# Minibinder mutations against cell wall protein PhiA

The target was cell wall protein PhiA from Pleosporineae.

Target sequence: MQFTTTFIAAAAAAFVSASPIAQADVAAPIKAGEIFSLMTIRSGSDFQYSSVQAKQSSFTINAPSQNASCAGETNSATFFLSEEGELFLNTAKPSQQAFMDRSGMGQGKLGYTTGAQPAVKNAERTGFTLDANNNLVIKSGEQSTGFVACPNALGGGYSVWVAGSLLPGGNVGCLGFTARAVKAENPVYCSYSQ

Starting binder: MEKLLEKLKKELLPEQLKYFEWMIDYFYEEDPKFGKKIVRYLEKPKEVPEEFLKKFFKGRGYSYTTQLQQLNRVVKILKEIKK

Co-folded model of the target and the binder:
């Protein structure tokens, strides 16, 4: 009787606690409009568990400063996705929206425009999605594409590129990495540099 | 420009040289005077001022940083050859 009653109450509490280990170790899915940072994952690299930054209309990792104007202290970027698979920086106004250019000139360059700036000729502004593990990927039909970090970015750190080109932007020594979205608890609005 | 390409062919990987050529062709296509100015800096060789690229790419939608990085790489190589 005691154990049966406890199991019934524990079953209800178990639903409330719904896999306590899973809740501790597995983040809930991030929905469209929710604000997240992008944690960088590549075992053995010096950017393992770093964060993607937004700097000078492009994206970096481990740059000394993004030179952003922010409502609080931060040196990383936060983002949100639209339902249409568009990636935005967490800004007030004007909006700042990511794009990728996988043409010959772009070679997988990942950048952002500010306000009414026109996109580059071959820009793609959709295809950004989170997979089942909250990893940001580029979806094109049934195929998914990740990212590479290229060393010796202008001003320090790594530049971020969509994977595909052998030597993106003429860079050697680029490393593939996983960009994992982590829900931001106290996101800070920024105006990211151009 | 032919002389620049001959020097760089010995120092750059084929994919890097192809990207450099694309970048220079883009500059000339968009603004021949700007393309000529950039090549003149490379022929000295002299680092291109960051503000030249920042101003050129304003309103064109590209971040200037990738192109500046590539130009700085090329200038460094050309200075080492000239020594």
């Amino acid at each position: 009787m005691q154990f049966t009653t406890t199991f019934i109450a524990a079953a209800a509490a178990a639903f409330v606690s719904a896999s306590p280990i899973a809740q501790a170790d597995v983040a809930a899915p991030i929905k469209a409009g929710e604000i997240f940072s992008l944690m960088t994952i590549r075992s053995g690299s010096d950017f393992q568990y770093s964060s993607v930054q937004a700097k000078q209309s492009s994206f970096t990792i481990n740059a000394p400063s993004q030179n952003a104007s922010c409502a609080g202290e931060t040196n990383s970027a936060t983002f949100f996705l639209s339902e249409e698979g568009e990636l935005f920086l967490n800004t007030a106004k004007p909006s700042q929206q990511a794009f990728m250019d996988r043409s010959g000139m772009g070679q997988g360059k990942l950048g952002y425009t500010t306000g009414a700036q026109p996109a580059v000729k071959n820009a793609e502004r959709t295809g950004f999605t989170l997979d089942a593990n909250n990893n940001l990927v580029i979806k094109s039909g049934e195929q998914s594409t990740g990212f590479v970090a290229c060393p010796n970015a202008l001003g320090g750190g790594y530049s971020v590129w969509v994977a595909g080109s052998l030597l993106p932007g003429g860079n050697v020594g680029c490393l593939g990495f996983t960009a994992r979205a982590v829900k931001a608890e106290n996101p800070v609005y920024c105006s990211y540099s151009q | 420009m032919e002389k620049l390409l001959e020097k760089l062919k010995k120092e750059l990987l084929p994919e890097q040289l192809k990207y450099f050529e694309w970048m220079i062709d883009y500059f000339y296509e968009e603004d021949p005077k700007f393309g000529k100015k950039i090549v003149r800096y490379l022929e000295k060789p002299k680092e291109v001022p960051e503000e030249f690229l920042k101003k050129f790419f304003k309103g064109r939608g590209y971040s200037y940083t990738t192109q500046l990085q590539q130009l700085n790489r090329v200038v460094k190589i050309l200075k080492e050859i000239k020594k």

All structures and binding outcomes here were computed, and none was measured.

1. Y26R+S63R+L68V replaced binder residues that touched target M105, S57 and L154, respectively; S63 also hydrogen-bonded to the target's Q56 backbone. The predicted effect on affinity was severely detrimental, and the starting binder remained the working design. No reliable complex emerged, so the damage could not be traced to any one mutation.

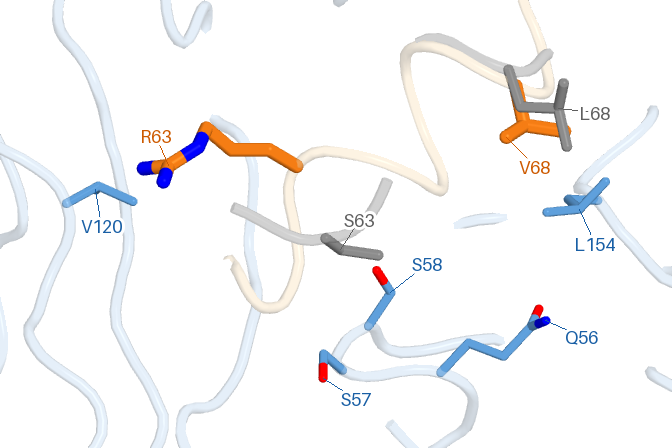
S63R+L68V near target Q56, S57 and L154, with old side chains gray, new ones orange and target residues blue. Only one of the repeated predictions is pictured each time, with dashes for its possible hydrogen bonds; some don't hold up in repeat predictions, and the text doesn't count them.

2. L13Y+E50Y+R60V changed a leucine resting on target L167, a glutamate with no steady target contact and an arginine grazing target V120. The mutant was expected to bind far less tightly and was dropped. Its placement was uncertain, leaving no contacts to explain the loss.

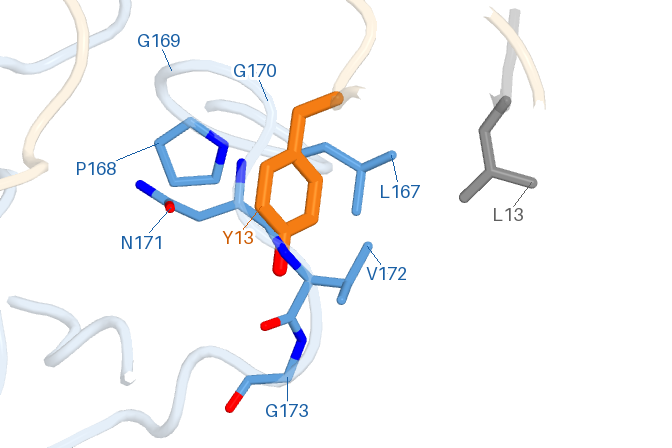
L13Y, overlaid on the working design's pose, near target L167 and V172.

3. K54S+G61V altered a lysine outside the interface and a loop glycine that brushed target F99, P118 and V120. Predicted affinity came out far behind the working design's. No dependable binding mode was found; possibly the branched valine did not fit a loop shaped around glycine.

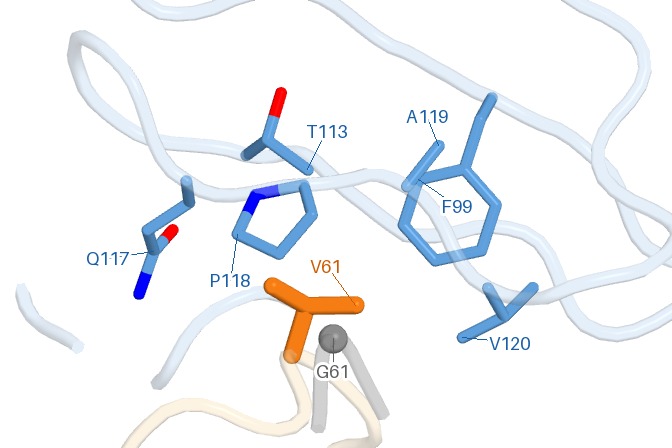
G61V near target F99, P118 and V120.

4. G61M+Q70R replaced the same glycine and a glutamine that skimmed target G169 and G170. The computed effect on affinity was strongly detrimental. The binder could not be placed with confidence, and crowding at its position 61 was again only a possibility.

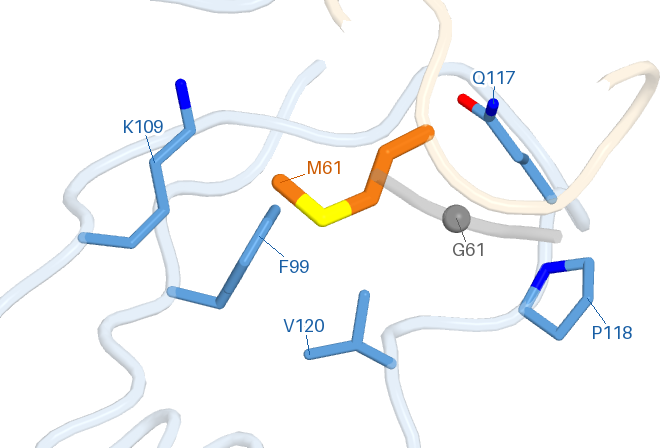
G61M near target F99, Q117, P118 and V120.

5. Y26P+R60E+G61Y removed the ring lying on target M105 and changed two residues close to target V120. The prediction was for much weaker binding. No trustworthy pose resulted. Proline could have disrupted the binder's second helix, or tyrosine could have overfilled the glycine's space.

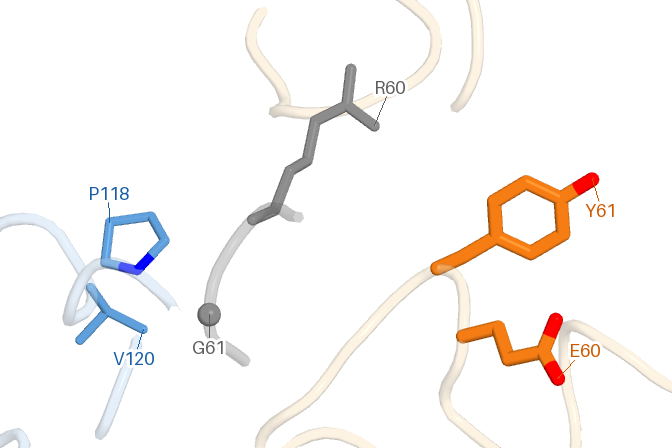
R60E+G61Y, overlaid on the working design's pose, near target P118 and V120.

6. E15W+Y62L replaced a glutamate lying against target L166 and L167, and a tyrosine that hydrogen-bonded to target D101 while touching M105 and V120. Modelled affinity fell far behind the working design's. The complex was unresolved, though leucine's side chain could not have supplied the tyrosine's hydrogen bond.

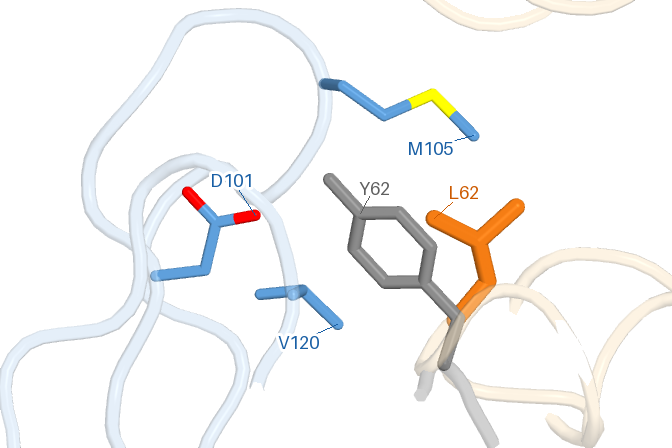
Y62L, overlaid on the working design's pose, near target D101, M105 and V120.

7. T66D+Q67E+L68K put charges along the binder's fifth helix. T66 had hydrogen-bonded to target K109 and touched W161, while Q67 and L68 had met target M105 and L154. The predicted effect on affinity was heavily detrimental. D66 stayed against target W161 and K68 against L154, but E67 left M105 for a salt bridge with K109. The cost of placing charges beside nonpolar surfaces may have outweighed that bridge.

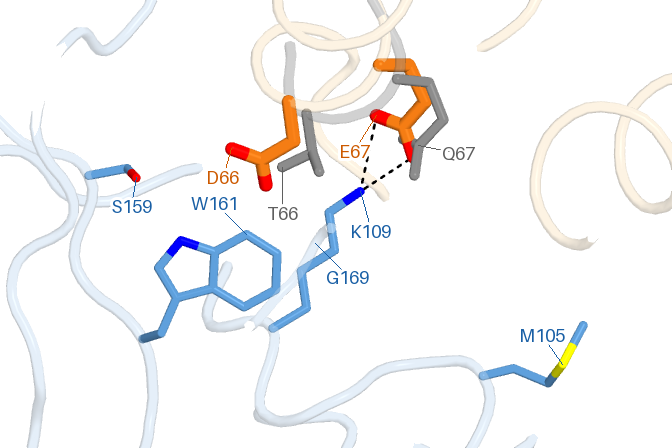
T66D+Q67E near target M105, K109 and W161.

8. S63P+T66D changed the loop serine that met target Q56 and S57, and the threonine that met target K109 and W161. The mutant was expected to bind more tightly and became the working design. P63 gave up the hydrogen bond to target Q56 but nestled against S57, F99 and K109, and binder Y62 also reached F99. D66 formed a salt bridge with target K109 while still touching W161. Proline may have stiffened the loop as aspartate complemented the lysine's charge, but their contributions were not separated.

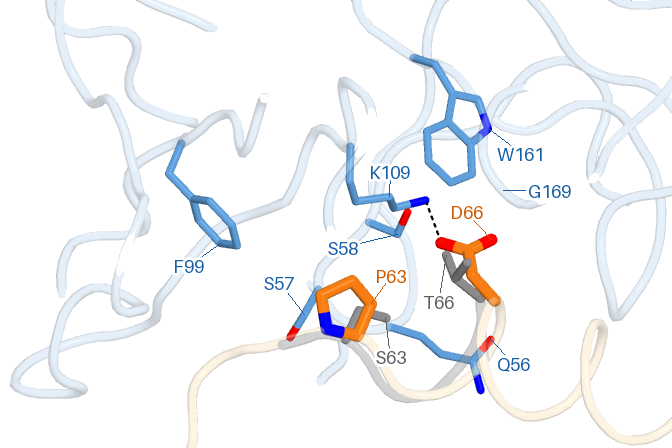
S63P+T66D near target S57, F99, K109 and W161.

9. T65Y+Q70H replaced a threonine lying against target Q56 and L154, and the glutamine near target G169 and G170. Predicted affinity came out about even, and the working design stayed. Y65 kept its neighbours and added a hydrogen bond to the target's Q194 backbone, while H70 remained peripheral. Binder Y62 lost packing against target F99 and D101, which may have offset the gains.

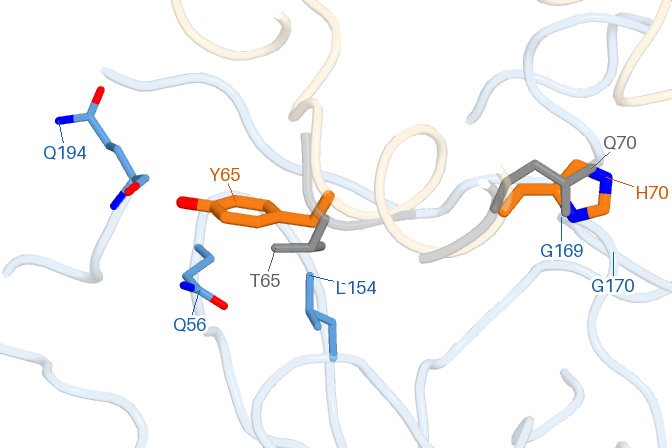
T65Y+Q70H near target Q56, L154, G169, G170 and Q194.

10. L13Y+W22M+Y64L changed the leucine on target L167, a tryptophan covering target G104 and M105, and a tyrosine hydrogen-bonded to target Q56. The modelled effect on affinity was sharply detrimental. Y13 additionally reached target V172, but M22 lost M105 and L64 made no steady contact. Removing either ring could have cost more than Y13 added.

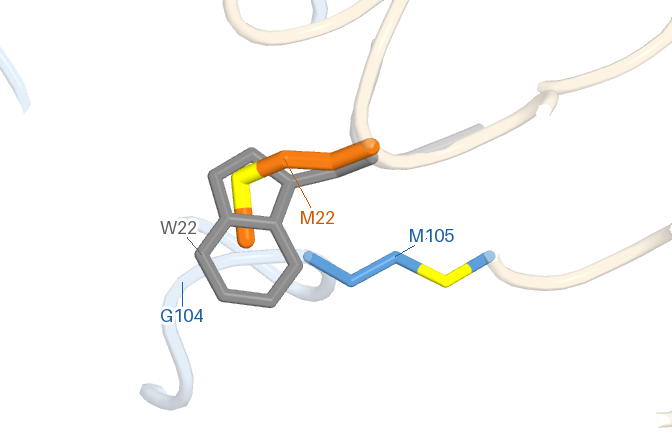
W22M near target G104 and M105.

11. P63S+L68K+Q70F removed the proline set against target S57, F99 and K109, the leucine on L154 and the glutamine near G169 and G170. Binding was predicted to be much weaker. S63 hydrogen-bonded to target Q56 and S58, and F70 leaned on G170, but K68 hardly reached L154 and binder R73 lost its bond to the target's G169 backbone. The new polar contacts apparently did not repay the losses.

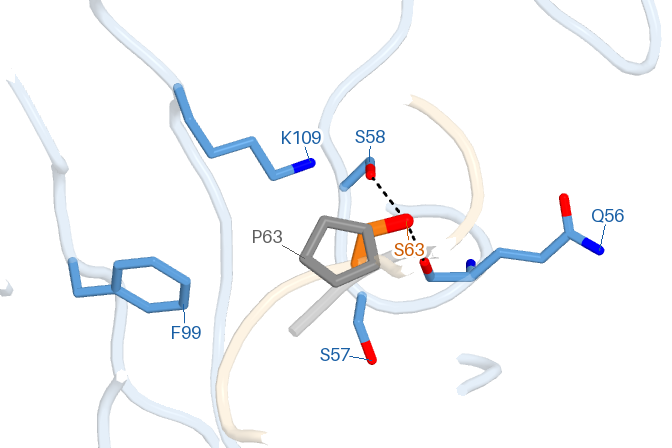
P63S near target Q56, S57, S58, F99 and K109.

12. R60F+G61A+D66P changed two residues at the edge of target V120 and the aspartate paired with target K109. Computed affinity finished far behind the working design's. F60 remained marginal, A61 met target Q117, and P66 touched K109 and W161 without a salt bridge. Either the missing charge or the loss of glycine could have been responsible.

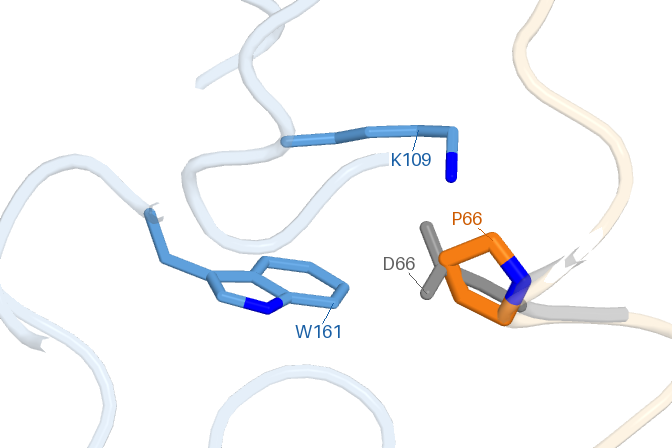
D66P near target K109 and W161.

13. Y19F+W22Y exchanged rings on the binder's second helix, where Y19 had lain on target Q107 and G169, and W22 on target G104 and M105. The mutant was predicted to bind more tightly and became the working design. Both new rings kept those partners, while binder E15 gained contact with target L166, and P63 with target G111. Slightly smaller aromatics may have let the binder seat better, though neither mutation was tested alone.

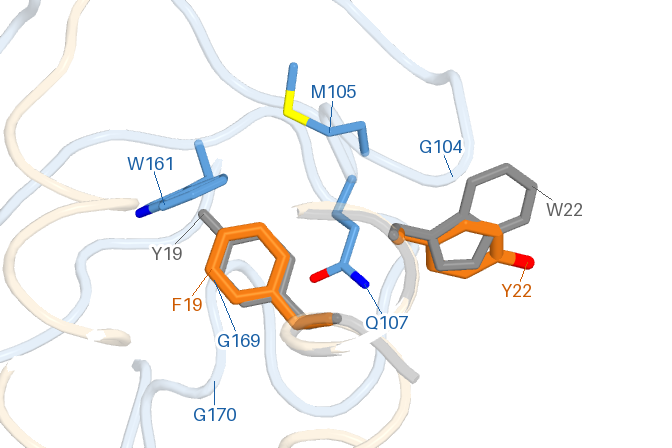
Y19F+W22Y near target G104, M105, Q107 and G169.

14. F19T+Y64G removed the ring on target Q107 and G169, and the tyrosine bonded to target Q56. The expected effect on affinity was detrimental. T19 kept its neighbours and hydrogen-bonded to target Q107, but G64 had no lasting contact, and binder Y62 and P63 lost target F99 and G111, respectively. Glycine may have loosened that loop.

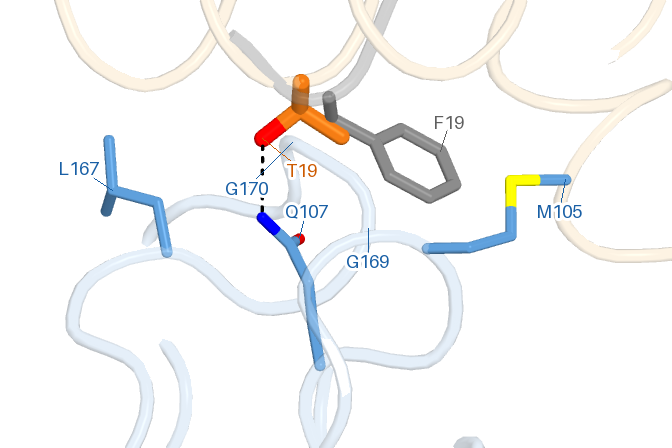
F19T near target Q107 and G169.

15. F19L+M23A replaced the same ring and a methionine that only grazed target M105. The mutant was expected to bind far less tightly. L19 touched target M105, Q107 and G169, and A23 stayed marginal, while binder Y62 lost target M105 and P63 lost G111. Smaller side chains may have unsettled the packing, but the contacts hardly explained so large a drop.

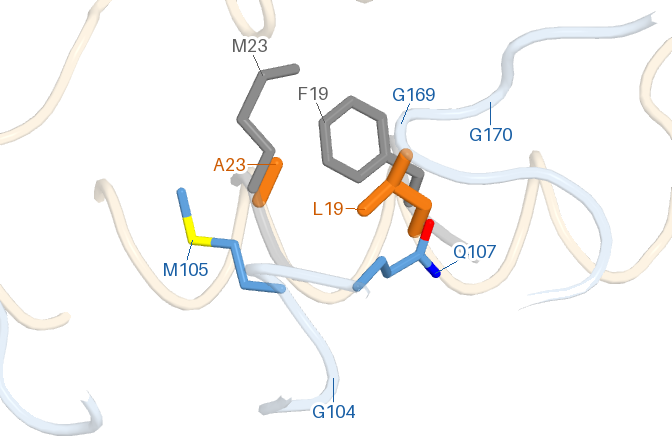
F19L+M23A near target M105, Q107 and G169.

16. E15F+D66F replaced the glutamate beside target L166 and L167, and the aspartate against target K109 and W161. Predicted affinity trailed the working design's by a wide margin. No credible complex was obtained. Phenylalanine could not have formed the salt bridge, and bulk at either site may have interfered.

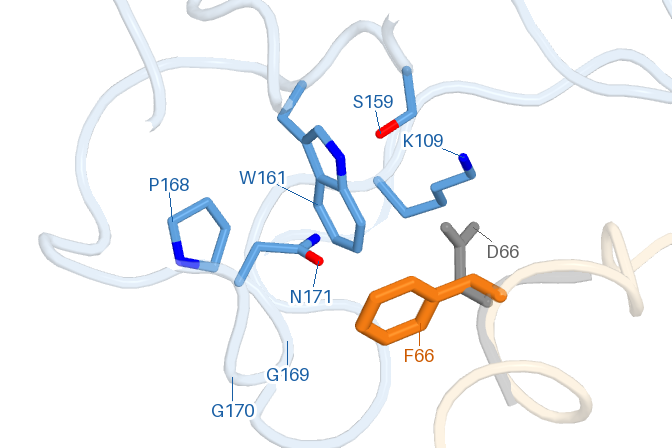
D66F near target K109, S159 and W161.

17. L5I+Y26F+Q70H changed a leucine outside the interface, the tyrosine on target M105 and the glutamine skirting target G169 and G170. The predicted effect on affinity was beneficial, and this mutant became the working design. Each new residue behaved much like its predecessor, while binder P63 picked up packing against target F99 again. Phenylalanine may have suited the nonpolar methionine better, but the contacts did not show which mutation helped.

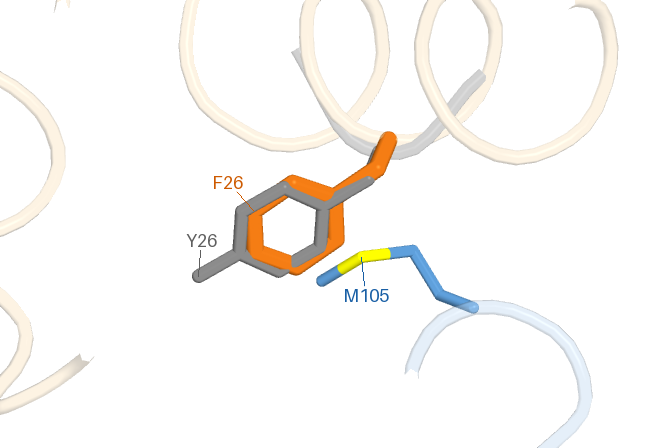
Y26F near target M105.

18. F19Y+D66T restored two starting residues, replacing the phenylalanine on target Q107 and G169 and the aspartate paired with target K109. The mutant was predicted to bind less tightly and was not kept. Y19 held the same partners, T66 offered target K109 a hydrogen bond in place of the salt bridge, and binder R73 lost packing on target N171. This was consistent with a preference for an acid at position 66, although the restored hydroxyl at 19 may also have mattered.

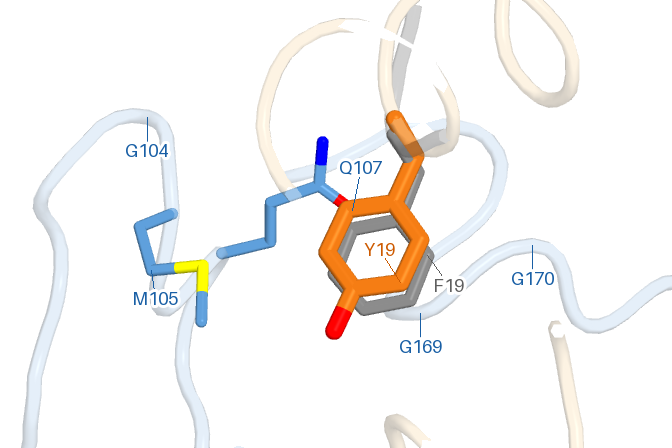
F19Y near target Q107 and G169.

The best design was mutant 17, which carried L5I+Y19F+W22Y+Y26F+S63P+T66D+Q70H. Its interface was modelled with confidence, and its predicted binding was far better than the starting binder's.

Final sequence: MEKLIEKLKKELLPEQLKFFEYMIDFFYEEDPKFGKKIVRYLEKPKEVPEEFLKKFFKGRGYPYTDQLQHLNRVVKILKEIKK

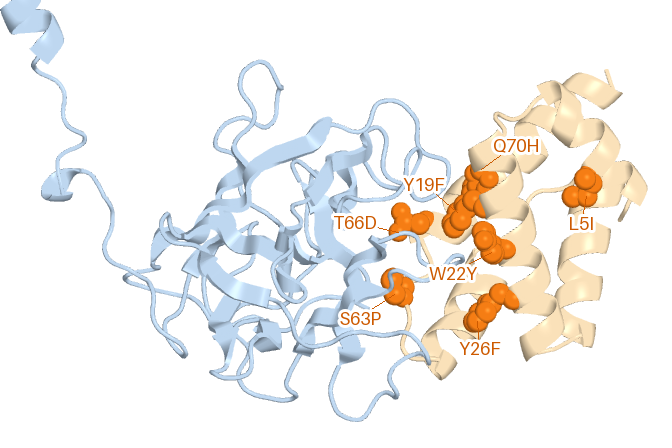
The final complex, with the target pale blue, the binder pale orange and side chains that differ from the start as orange spheres.

The predictions favored an interface carried by the binder's second helix, its loop at 62–64 and its fifth helix. On the second helix they favored aromatic rings: F19 against target Q107 and G169, Y22 against G104 and M105, and F26 against M105. In the loop they favored Y62 hydrogen-bonded to target D101, a compact proline at 63 against S57, F99 and K109, and Y64 bonded to Q56. On the fifth helix they favored an acid at 66 for target K109 and leucine at 68 for target L154. Binder Q16, Q69 and R73 hydrogen-bonded to the target's loops at N152 and G169–N171, but were never varied.

The predictions disfavored mutants that replaced binder G61, removed the ring at 19, 22, 26, 62 or 64, put an aromatic at 13 or 15, placed lysine at 68 or gave up the acid at 66. Because mutations always came in groups, each of these warnings was an inference. Overall, the modelled gains came from modest changes that preserved existing packing, and an extra hydrogen bond or salt bridge was not enough to improve mutants that gave up packing elsewhere.